Designing a minibinder against tRNA(adenine(34)) deaminase

The target was tRNA(adenine(34)) deaminase from a Gammaproteobacteria bacterium.

Target sequence: MNHNDYMQIALDELHAGVKSGLNPVGSIIVRHKDGEIIGRGRNLVPIHNDPTAHAEVIAIRQACDHSGMPKLTDCTLYTTLEPCPMCCWAILTAGIEQLVLGARLTVIKKVNYGDYTVENLVAMTNANITITTGIREEECARLRSAWELR

Starting minibinder: DLRSEYERERRRLVRFARRTRNERSRDRLEVALAFLDFAYARLEEGGISPEQFEQQIEFVDEEIELVEEDEPAQRRRRRRGHGDDDDDDDDDDQ

Here is the predicted structure of the unmutated complex.
């Protein structure tokens, strides 16, 4: 499976969440050695009554449970929307080596994160993480923009 | 008026979702339906403008077009008389 195929699976998580009334973000974690999806996440903030239960964090928790390890080296996280600062730090803390994102936070015109991008937060560190953009970007952006209109 | 536009678009979307066999495509159309319904409820409450509601109509139109592009042969074979009024008997054999 390529990046577009994996992003489709993250989009499937987004779709299931929206059908249940949840915020439209989907994330998955893929293990490099076999291409297995070891974590899946959608926004569960209102379900868990937990402000940190973002799609990325849920996927990380599931992947760690699956592997029995608190680190996710040799893994890629796919997410339909650029991680917020909290989720970016969670990704770095987990040791994830590749991040593939769909839409940017700029599609929602947020100003409450200041000058944040995932790239400039990563640049504050010595983390060895590759960030891949442009994967299903227009589709992810259209979905997020449409959500902002509700 | 916007209510008539909403009802036409909703009916069109439900019809396409019902006719698609691909589960992923149907899920996509069901999400578009949820967004349309949410936007119309907000419009009735005065929470979004008529222009913002028209943007949701455009989003739904684009979603239908993208699904049709993924299934073009099925789209061409199904078209008769511009729609499915009253489920006329052309869906059934005689």
């Amino acid at each position: 499976m390529n990046h577009n195929d994996y992003m489709q699976i993250a989009l499937d998580e987004l779709h299931a969440g929206v059908k249940s009334g949840l915020n439209p973000v989907g994330s998955i974690i893929v293990r490099h050695k076999d291409g297995e999806i070891i974590g899946r996440g959608r926004n569960l903030v209102p379900i868990h009554n937990d402000p940190t239960a973002h799609a990325e964090v849920i996927a990380i928790r599931q992947a760690c449970d699956h592997s029995g390890m608190p680190k996710l080296t040799d893994c890629t996280l796919y997410t339909t929307l650029e991680p917020c600062p909290m989720c970016c730090w969670a990704i770095l803390t987990a040791g994830i080596e590749q991040l593939v994102l769909g839409a940017r936070l700029t599609v929602i015109k947020k100003v409450n994160y200041g000058d944040y991008t995932v790239e400039n937060l990563v640049a504050m560190t010595n983390a060895n993480i590759t960030i891949t953009t442009g994967i299903r970007e227009e589709e992810c952006a259209r979905l997020r923009s449409a959500w902002e209109l509700r | 008026d916007l209510r008539s536009e909403y009802e036409r678009e909703r009916r069109r979307l439900v019809r396409f979702a019902r006719r698609t066999r691909n589960e992923r495509s149907r899920d996509r159309l069901e999400v578009a339906l949820a967004f349309l319904d949410f936007a119309y409820a907000r419009l009735e409450e005065g929470g979004i403008s008529p222009e913002q509601f028209e943007q949701q109509i455009e989003f739904v139109d684009e979603e239908i077009e993208l699904v049709e592009e993924d299934e073009p042969a099925q789209r061409r074979r199904r078209r008769r008389g511009h729609g499915d009024d009253d489920d006329d008997d052309d869906d059934d054999d005689q």

No experiments stand behind the structures or binding outcomes here; all are computed predictions.

Trial 1. E63F replaced a glutamate on the binder's helix 3 that formed a salt bridge with the target's R142. The predicted verdict was a loss, and the variant could not be placed on the target with confidence. An aromatic ring may have suited this charged spot poorly, though without a reliable structure the cause stayed uncertain.

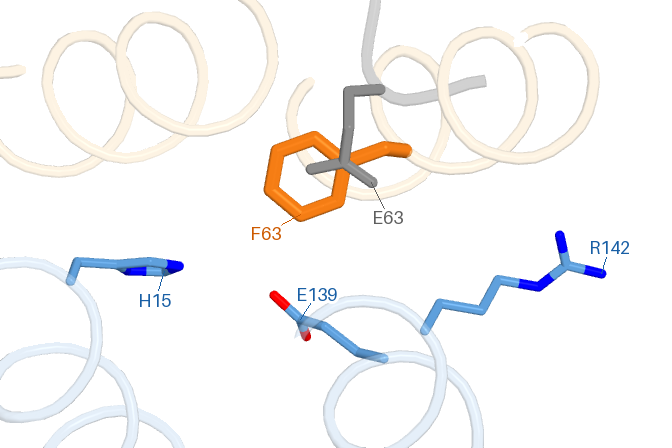
E63F near the target's H15, E139 and R142, with the old side chain in gray, the new one in orange and target residues in blue. In every panel, a dashed line is a polar contact in that particular model; the discussion ignores those that don't recur across predictions.

Trial 2. L66D changed a helix 3 leucine that only grazed the target's R142. In the computational screen, it was predicted to leave binding about the same. The aspartate made a salt bridge with R142, but the binder's E62 and E63 already paired with that arginine, so another acid probably had little to add.

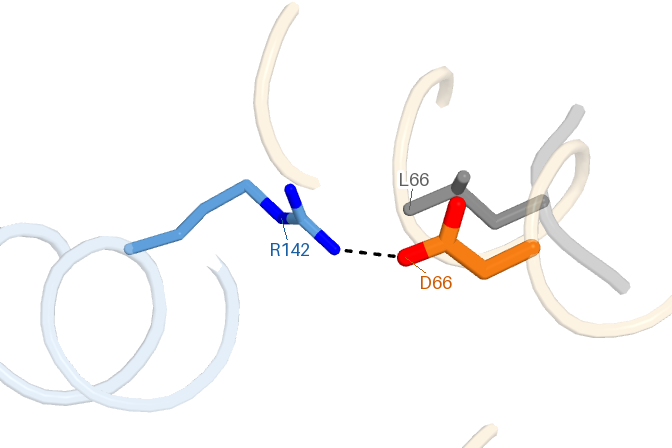
L66D beside the target's R142.

Trial 3. V31L/F59Y/E62M altered both contacting helices. On helix 2, V31 rested against the target's H15 and V18. On helix 3, F59 lay against the target's R142, L143 and A146, and E62 paired with R142. Predicted affinity fell steeply, and no reliable complex emerged. The larger leucine or the tyrosine hydroxyl might have crowded a close fit, but no single mutation could be blamed.

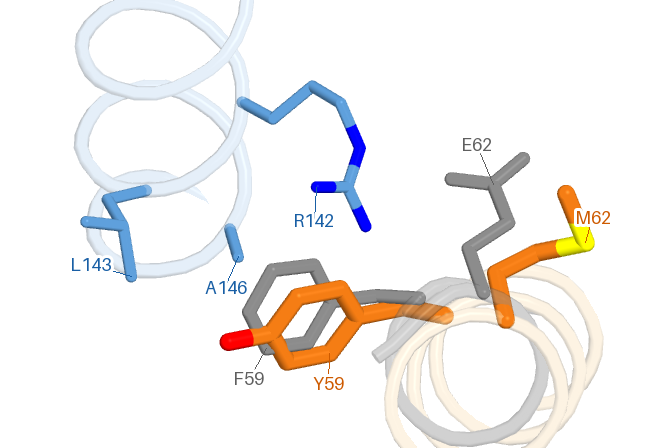
F59Y and E62M laid onto the earlier design's pose, with the target's R142, L143 and A146.

Trial 4. E62R reversed the charge of one of the binder's salt-bridge partners for the target's R142. Modelled binding held. The new arginine lay against R142 despite their like charges, and the binder's E63 lost its bridge as well. Neither ion pair seemed essential, perhaps because contact along the long side chain made up for them.

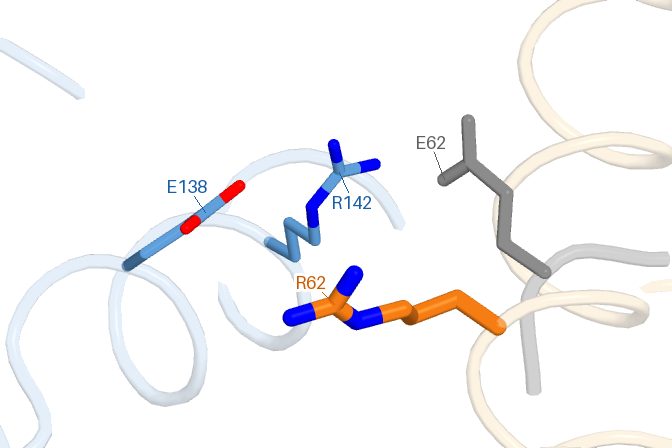
E62R with the target's E138 and R142.

Trial 5. Q56W replaced a helix 3 glutamine that touched the target's A146 and L149 and hydrogen-bonded to the backbone of A146. By the model's reckoning, the variant was a far weaker binder than the incumbent, still the starting design. Its position on the target was uncertain. A broad, rigid indole may not have fitted where a slender side chain had been.

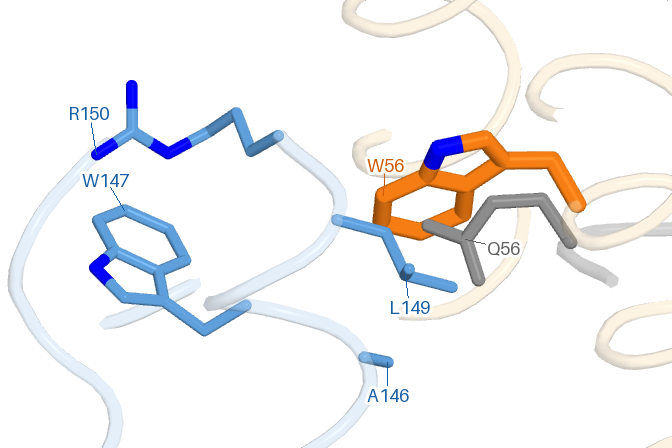
Q56W among the target's A146, W147, L149 and R150.

Trial 6. E30R flipped the charge of a helix 2 glutamate that formed a salt bridge with the target's K19. With the incumbent as the baseline, it sharply lowered predicted affinity and left no dependable binding mode. The likely reason was that an attraction to the lysine had become a repulsion.

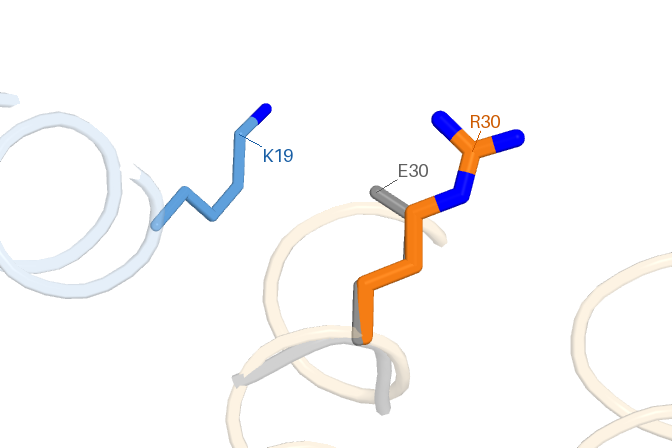
E30R next to the target's K19.

Trial 7. F35L/F38K/Q56M removed two helix 2 aromatics and the helix 3 glutamine. F35 had touched the target's V18, L143, A146 and W147, F38 its W147 and R150, and Q56 its A146 and L149. The predicted verdict was a gain, and the variant became the incumbent.

L35 kept contact with V18 and W147, and K38 with R150. M56 stayed against A146 and L149 without the backbone hydrogen bond. Slimmer or more flexible side chains may have let the helices settle more comfortably, though the contacts did not explain the gain and the credit belonged to the set.

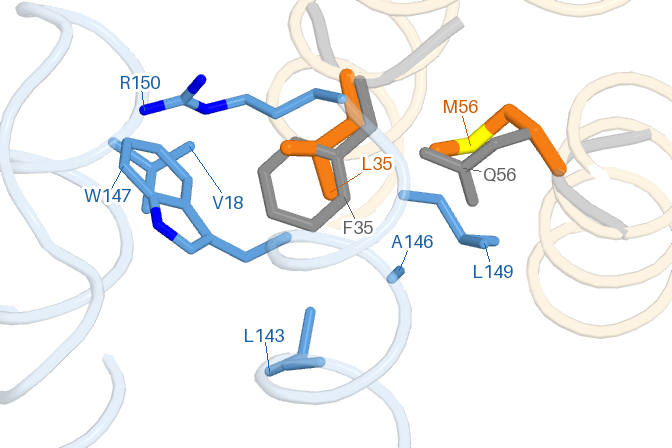
F35L and Q56M with the target's V18, L143, A146, W147, L149 and R150.

Trial 8. S25N/D27S/E69A included one contacting residue, D27 on helix 2, which paired with the target's K19. Neither S25 on helix 2 nor E69 on helix 3 touched the target consistently. The screen predicted essentially unchanged binding, so the incumbent stayed. S27 hydrogen-bonded to K19, plausibly standing in for the salt bridge, while N25 and A69 made no lasting contact. The binder's R42 also picked up a hydrogen bond to the backbone of the target's R150.

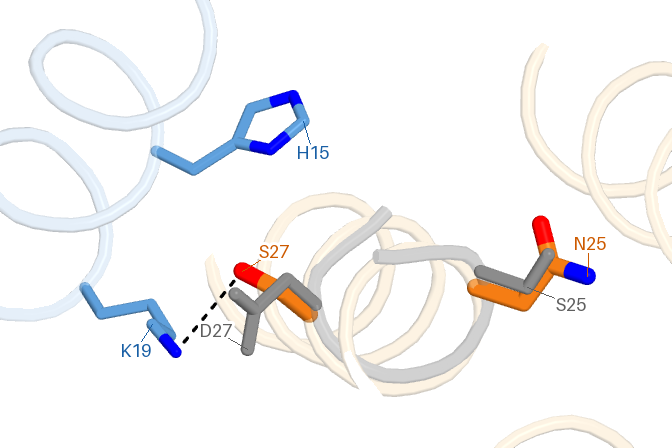
D27S and S25N, with the target's H15 and K19.

Trial 9. S25N alone exchanged one small polar residue for another at a binder position that did not engage the target. Predicted affinity stayed about the same. The asparagine found no partner either, which probably explained the lack of effect.

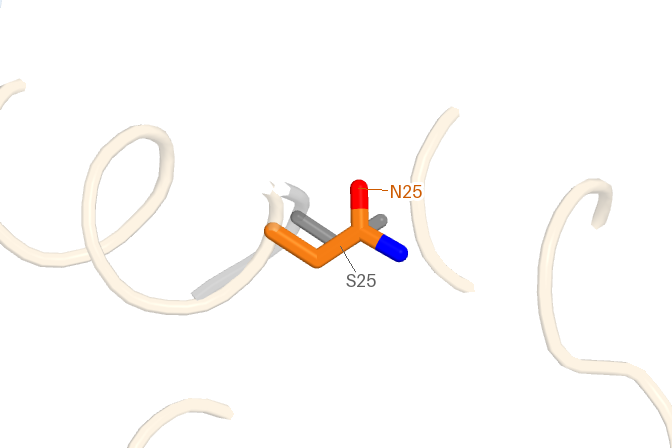
S25N, with no target residue close enough to be drawn.

Trial 10. R24S/E62I/L66E changed residues on both helices. R24 on helix 2 touched the target's Q8 and formed a salt bridge with its D12. E62 paired with the target's R142 but also sat near its negatively charged E138, and L66 brushed R142. Modelled binding improved, and all three mutations were carried forward in the new incumbent.

S24 still touched Q8 and now hydrogen-bonded to D12. I62 lay against R142, while E66 supplied the salt bridge, albeit close to the target's E139. Moving the acid one helical turn along may have relieved repulsion from E138 and given the arginine a nonpolar surface to rest on. That remained an inference, since none of these mutations was tried alone.

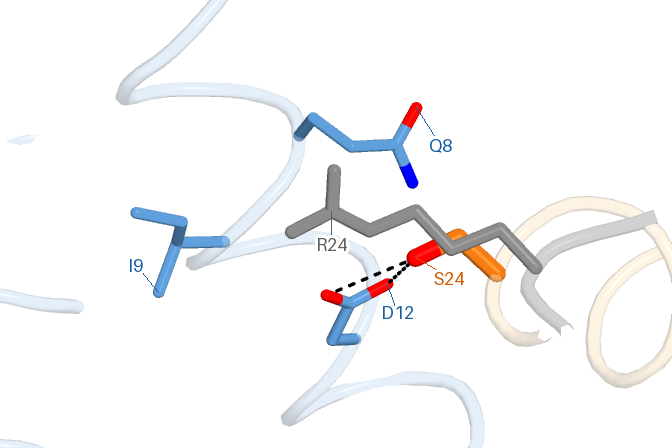
R24S with the target's Q8, I9 and D12.

Trial 11. V31P put proline in the middle of the binder's helix 2, where valine met the target's H15 and V18. By the model's reckoning, this was a much weaker binder than the incumbent, with no trustworthy docked structure. Proline cannot donate a backbone hydrogen bond and probably distorted the helix. Both variants that replaced V31 had now fared badly, although the leucine had come with other mutations.

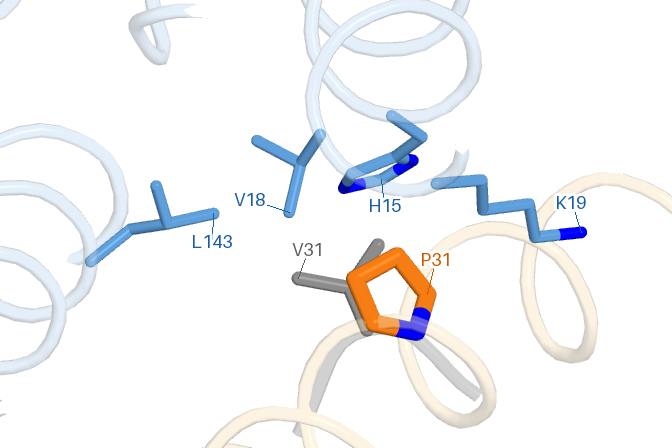
V31P laid onto the earlier design's pose, with the target's H15, V18, K19 and L143.

Trial 12. A34I enlarged a helix 2 alanine that had no consistent contact with the target. Relative to the incumbent, it raised predicted affinity and was carried forward. The isoleucine reached the target's K19, while the binder's D27 and E30 stopped packing against that lysine but kept their salt bridges. A lysine has a hydrocarbon stem beneath its charged tip, and covering that stem likely accounted for the gain.

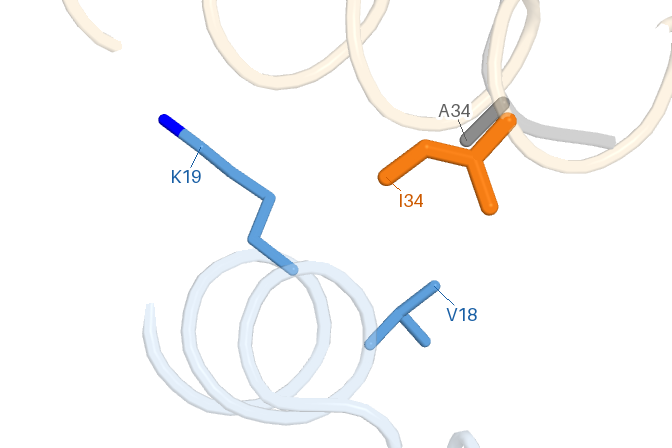
A34I with the target's V18 and K19.

Trial 13. D27S/D85E/D86A changed the binder's D27, which now touched the target's H15 as well as pairing with K19, and two aspartates in the binder's tail that made no lasting contact. The predicted verdict was neutral, and the incumbent remained. S27 kept the H15 contact and hydrogen-bonded to K19, while the two tail residues stayed uninvolved. The binder shifted on the target, bringing its E30 against K19 and its I34 against V18, without evident benefit.

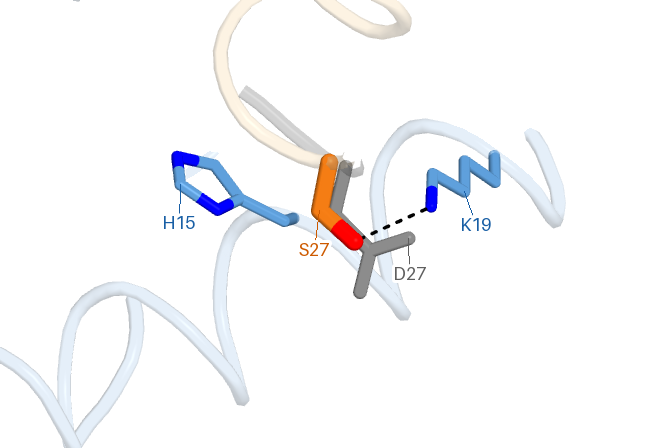
D27S with the target's H15 and K19.

Trial 14. D27S on its own removed the binder aspartate that lay against the target's H15 and paired with K19. The screen predicted little change in binding. Serine again touched H15 and hydrogen-bonded to K19, and the binder's E30 packed against the lysine. With E30 supplying a negative charge nearby, a neutral polar group seemed sufficient at position 27.

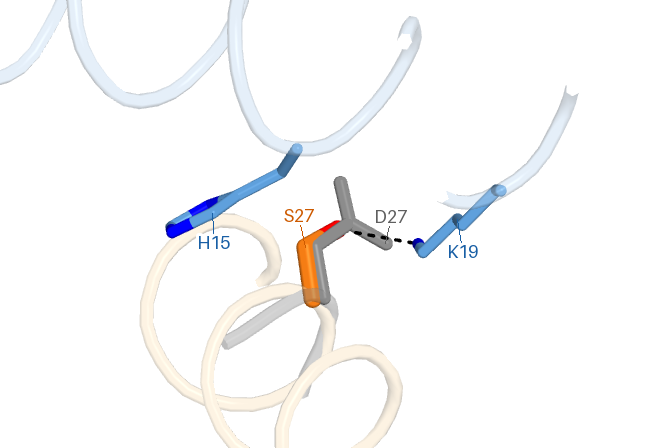
D27S as a single mutation beside the target's H15 and K19.

Trial 15. R28F replaced a helix 2 arginine that lay against the target's H15 and E139 and formed a salt bridge with E139, despite the nearby positive charges of the target's R136 and R142. Predicted affinity dropped sharply. The phenylalanine touched H15 and L143 but no longer engaged E139, and the binder's E63 regained its bridge to R142. The new contacts apparently could not make up for leaving E139 without its partner.

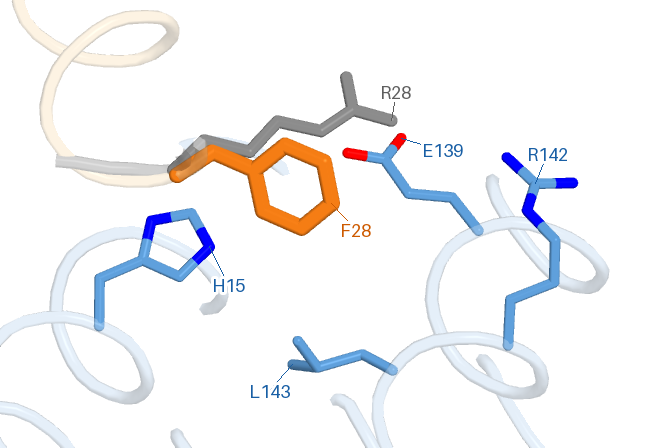
R28F among the target's H15, E139, R142 and L143.

Trial 16. S24R/I34D/K38W changed three helix 2 residues. S24 hydrogen-bonded to the target's D12, I34 covered its K19, and K38 lay against its R150. Modelled binding worsened greatly. R24 recovered the salt bridge to D12 and W38 still touched R150, but D34 made no stable contact, even with a lysine close by. Losing the nonpolar cover on K19 was a plausible cause, given the result for A34I, though the two bulkier residues may also have contributed.

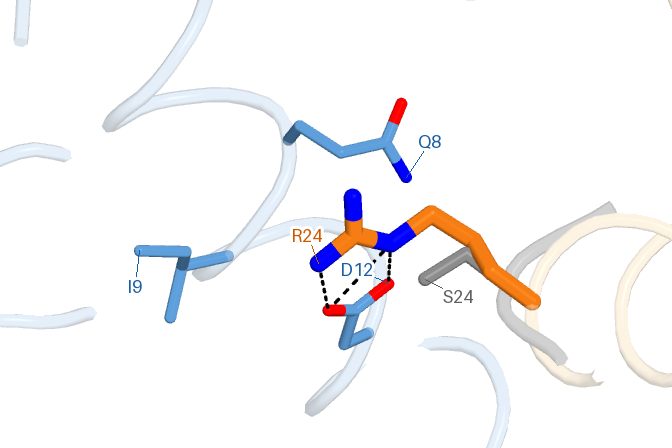
S24R with the target's Q8, I9 and D12.

Trial 17. D27V/R28K/A39L also fell within helix 2. D27 contacted the target's H15 and K19, R28 its H15 and E139, and A39 just skimmed its L149 and R150. By the model's reckoning, the variant bound far more weakly than the incumbent.

V27 kept H15 but lost the polar link to K19 that serine had preserved. K28 retained the E139 salt bridge. L39 pressed against L149 and R150, while the binder's L35 lost contact with the target's A146. The lost K19 link, crowding by leucine or a need for arginine specifically at position 28 could each have mattered.

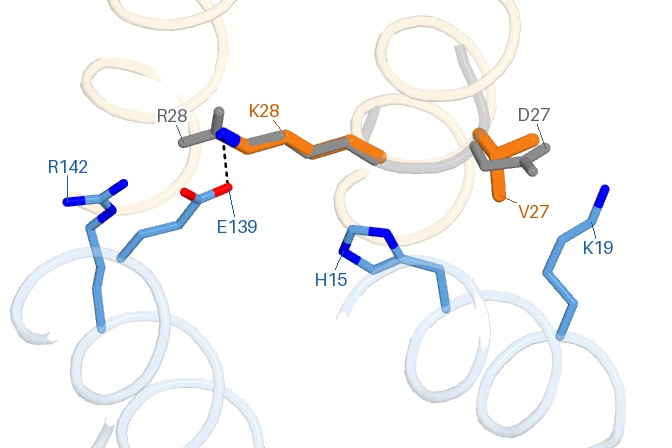
R28K and D27V with the target's H15, K19, E139 and R142.

Trial 18. S25N was tried again on the current incumbent, whose S25 still made no regular contact with the target. Predicted affinity remained near that baseline, and the mutation was not kept. As before, the asparagine appeared to lie outside the interface.

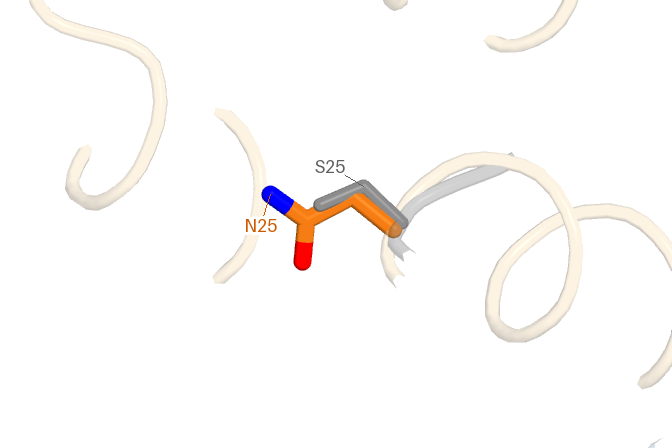
S25N on the binder, with no target residue near enough to be shown.

The best design overall came from trial 12 and carried R24S/A34I/F35L/F38K/Q56M/E62I/L66E. It was predicted to bind far better than the starting design, and its interface was modelled with confidence.

Final minibinder: DLRSEYERERRRLVRFARRTRNESSRDRLEVALILLDKAYARLEEGGISPEQFEQMIEFVDIEIEEVEEDEPAQRRRRRRGHGDDDDDDDDDDQ

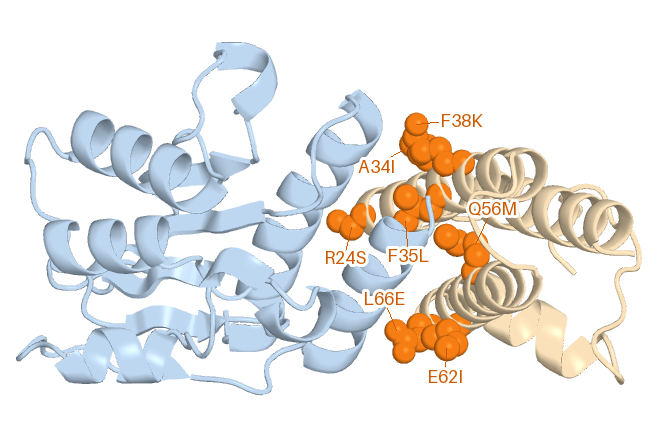
The whole final complex, with the target in pale blue, the binder in pale orange and side chains that differ from the start as orange spheres.

The predictions favored a binder with a nonpolar core of moderately sized side chains. That meant V31 against the target's H15 and V18, L35 against A146 and W147, M56 against A146 and L149, and F59 against R142, L143 and A146. At the edge, the binder's K38 and R42 met the target's R150, and Q52 met L149.

They also favored meeting the target's long basic residues at both stem and tip. The target's K19 took isoleucine at binder position 34, the only gain traced to a single mutation, along with an acid at 30 and aspartate or serine at 27. Its R142 took isoleucine at 62 and glutamate at 66. Among the target's acids, E139 was best served by the binder's R28, while S24 sufficed for D12.

The predictions disfavored proline at binder position 31, a positive charge at 30, phenylalanine at 28 or 63, and tryptophan at 56. Aspartate at 34, valine at 27 and leucine at 39 were suspect only as members of losing combinations. Mutations away from the interface, at 25, 69, 85 and 86, brought no predicted benefit.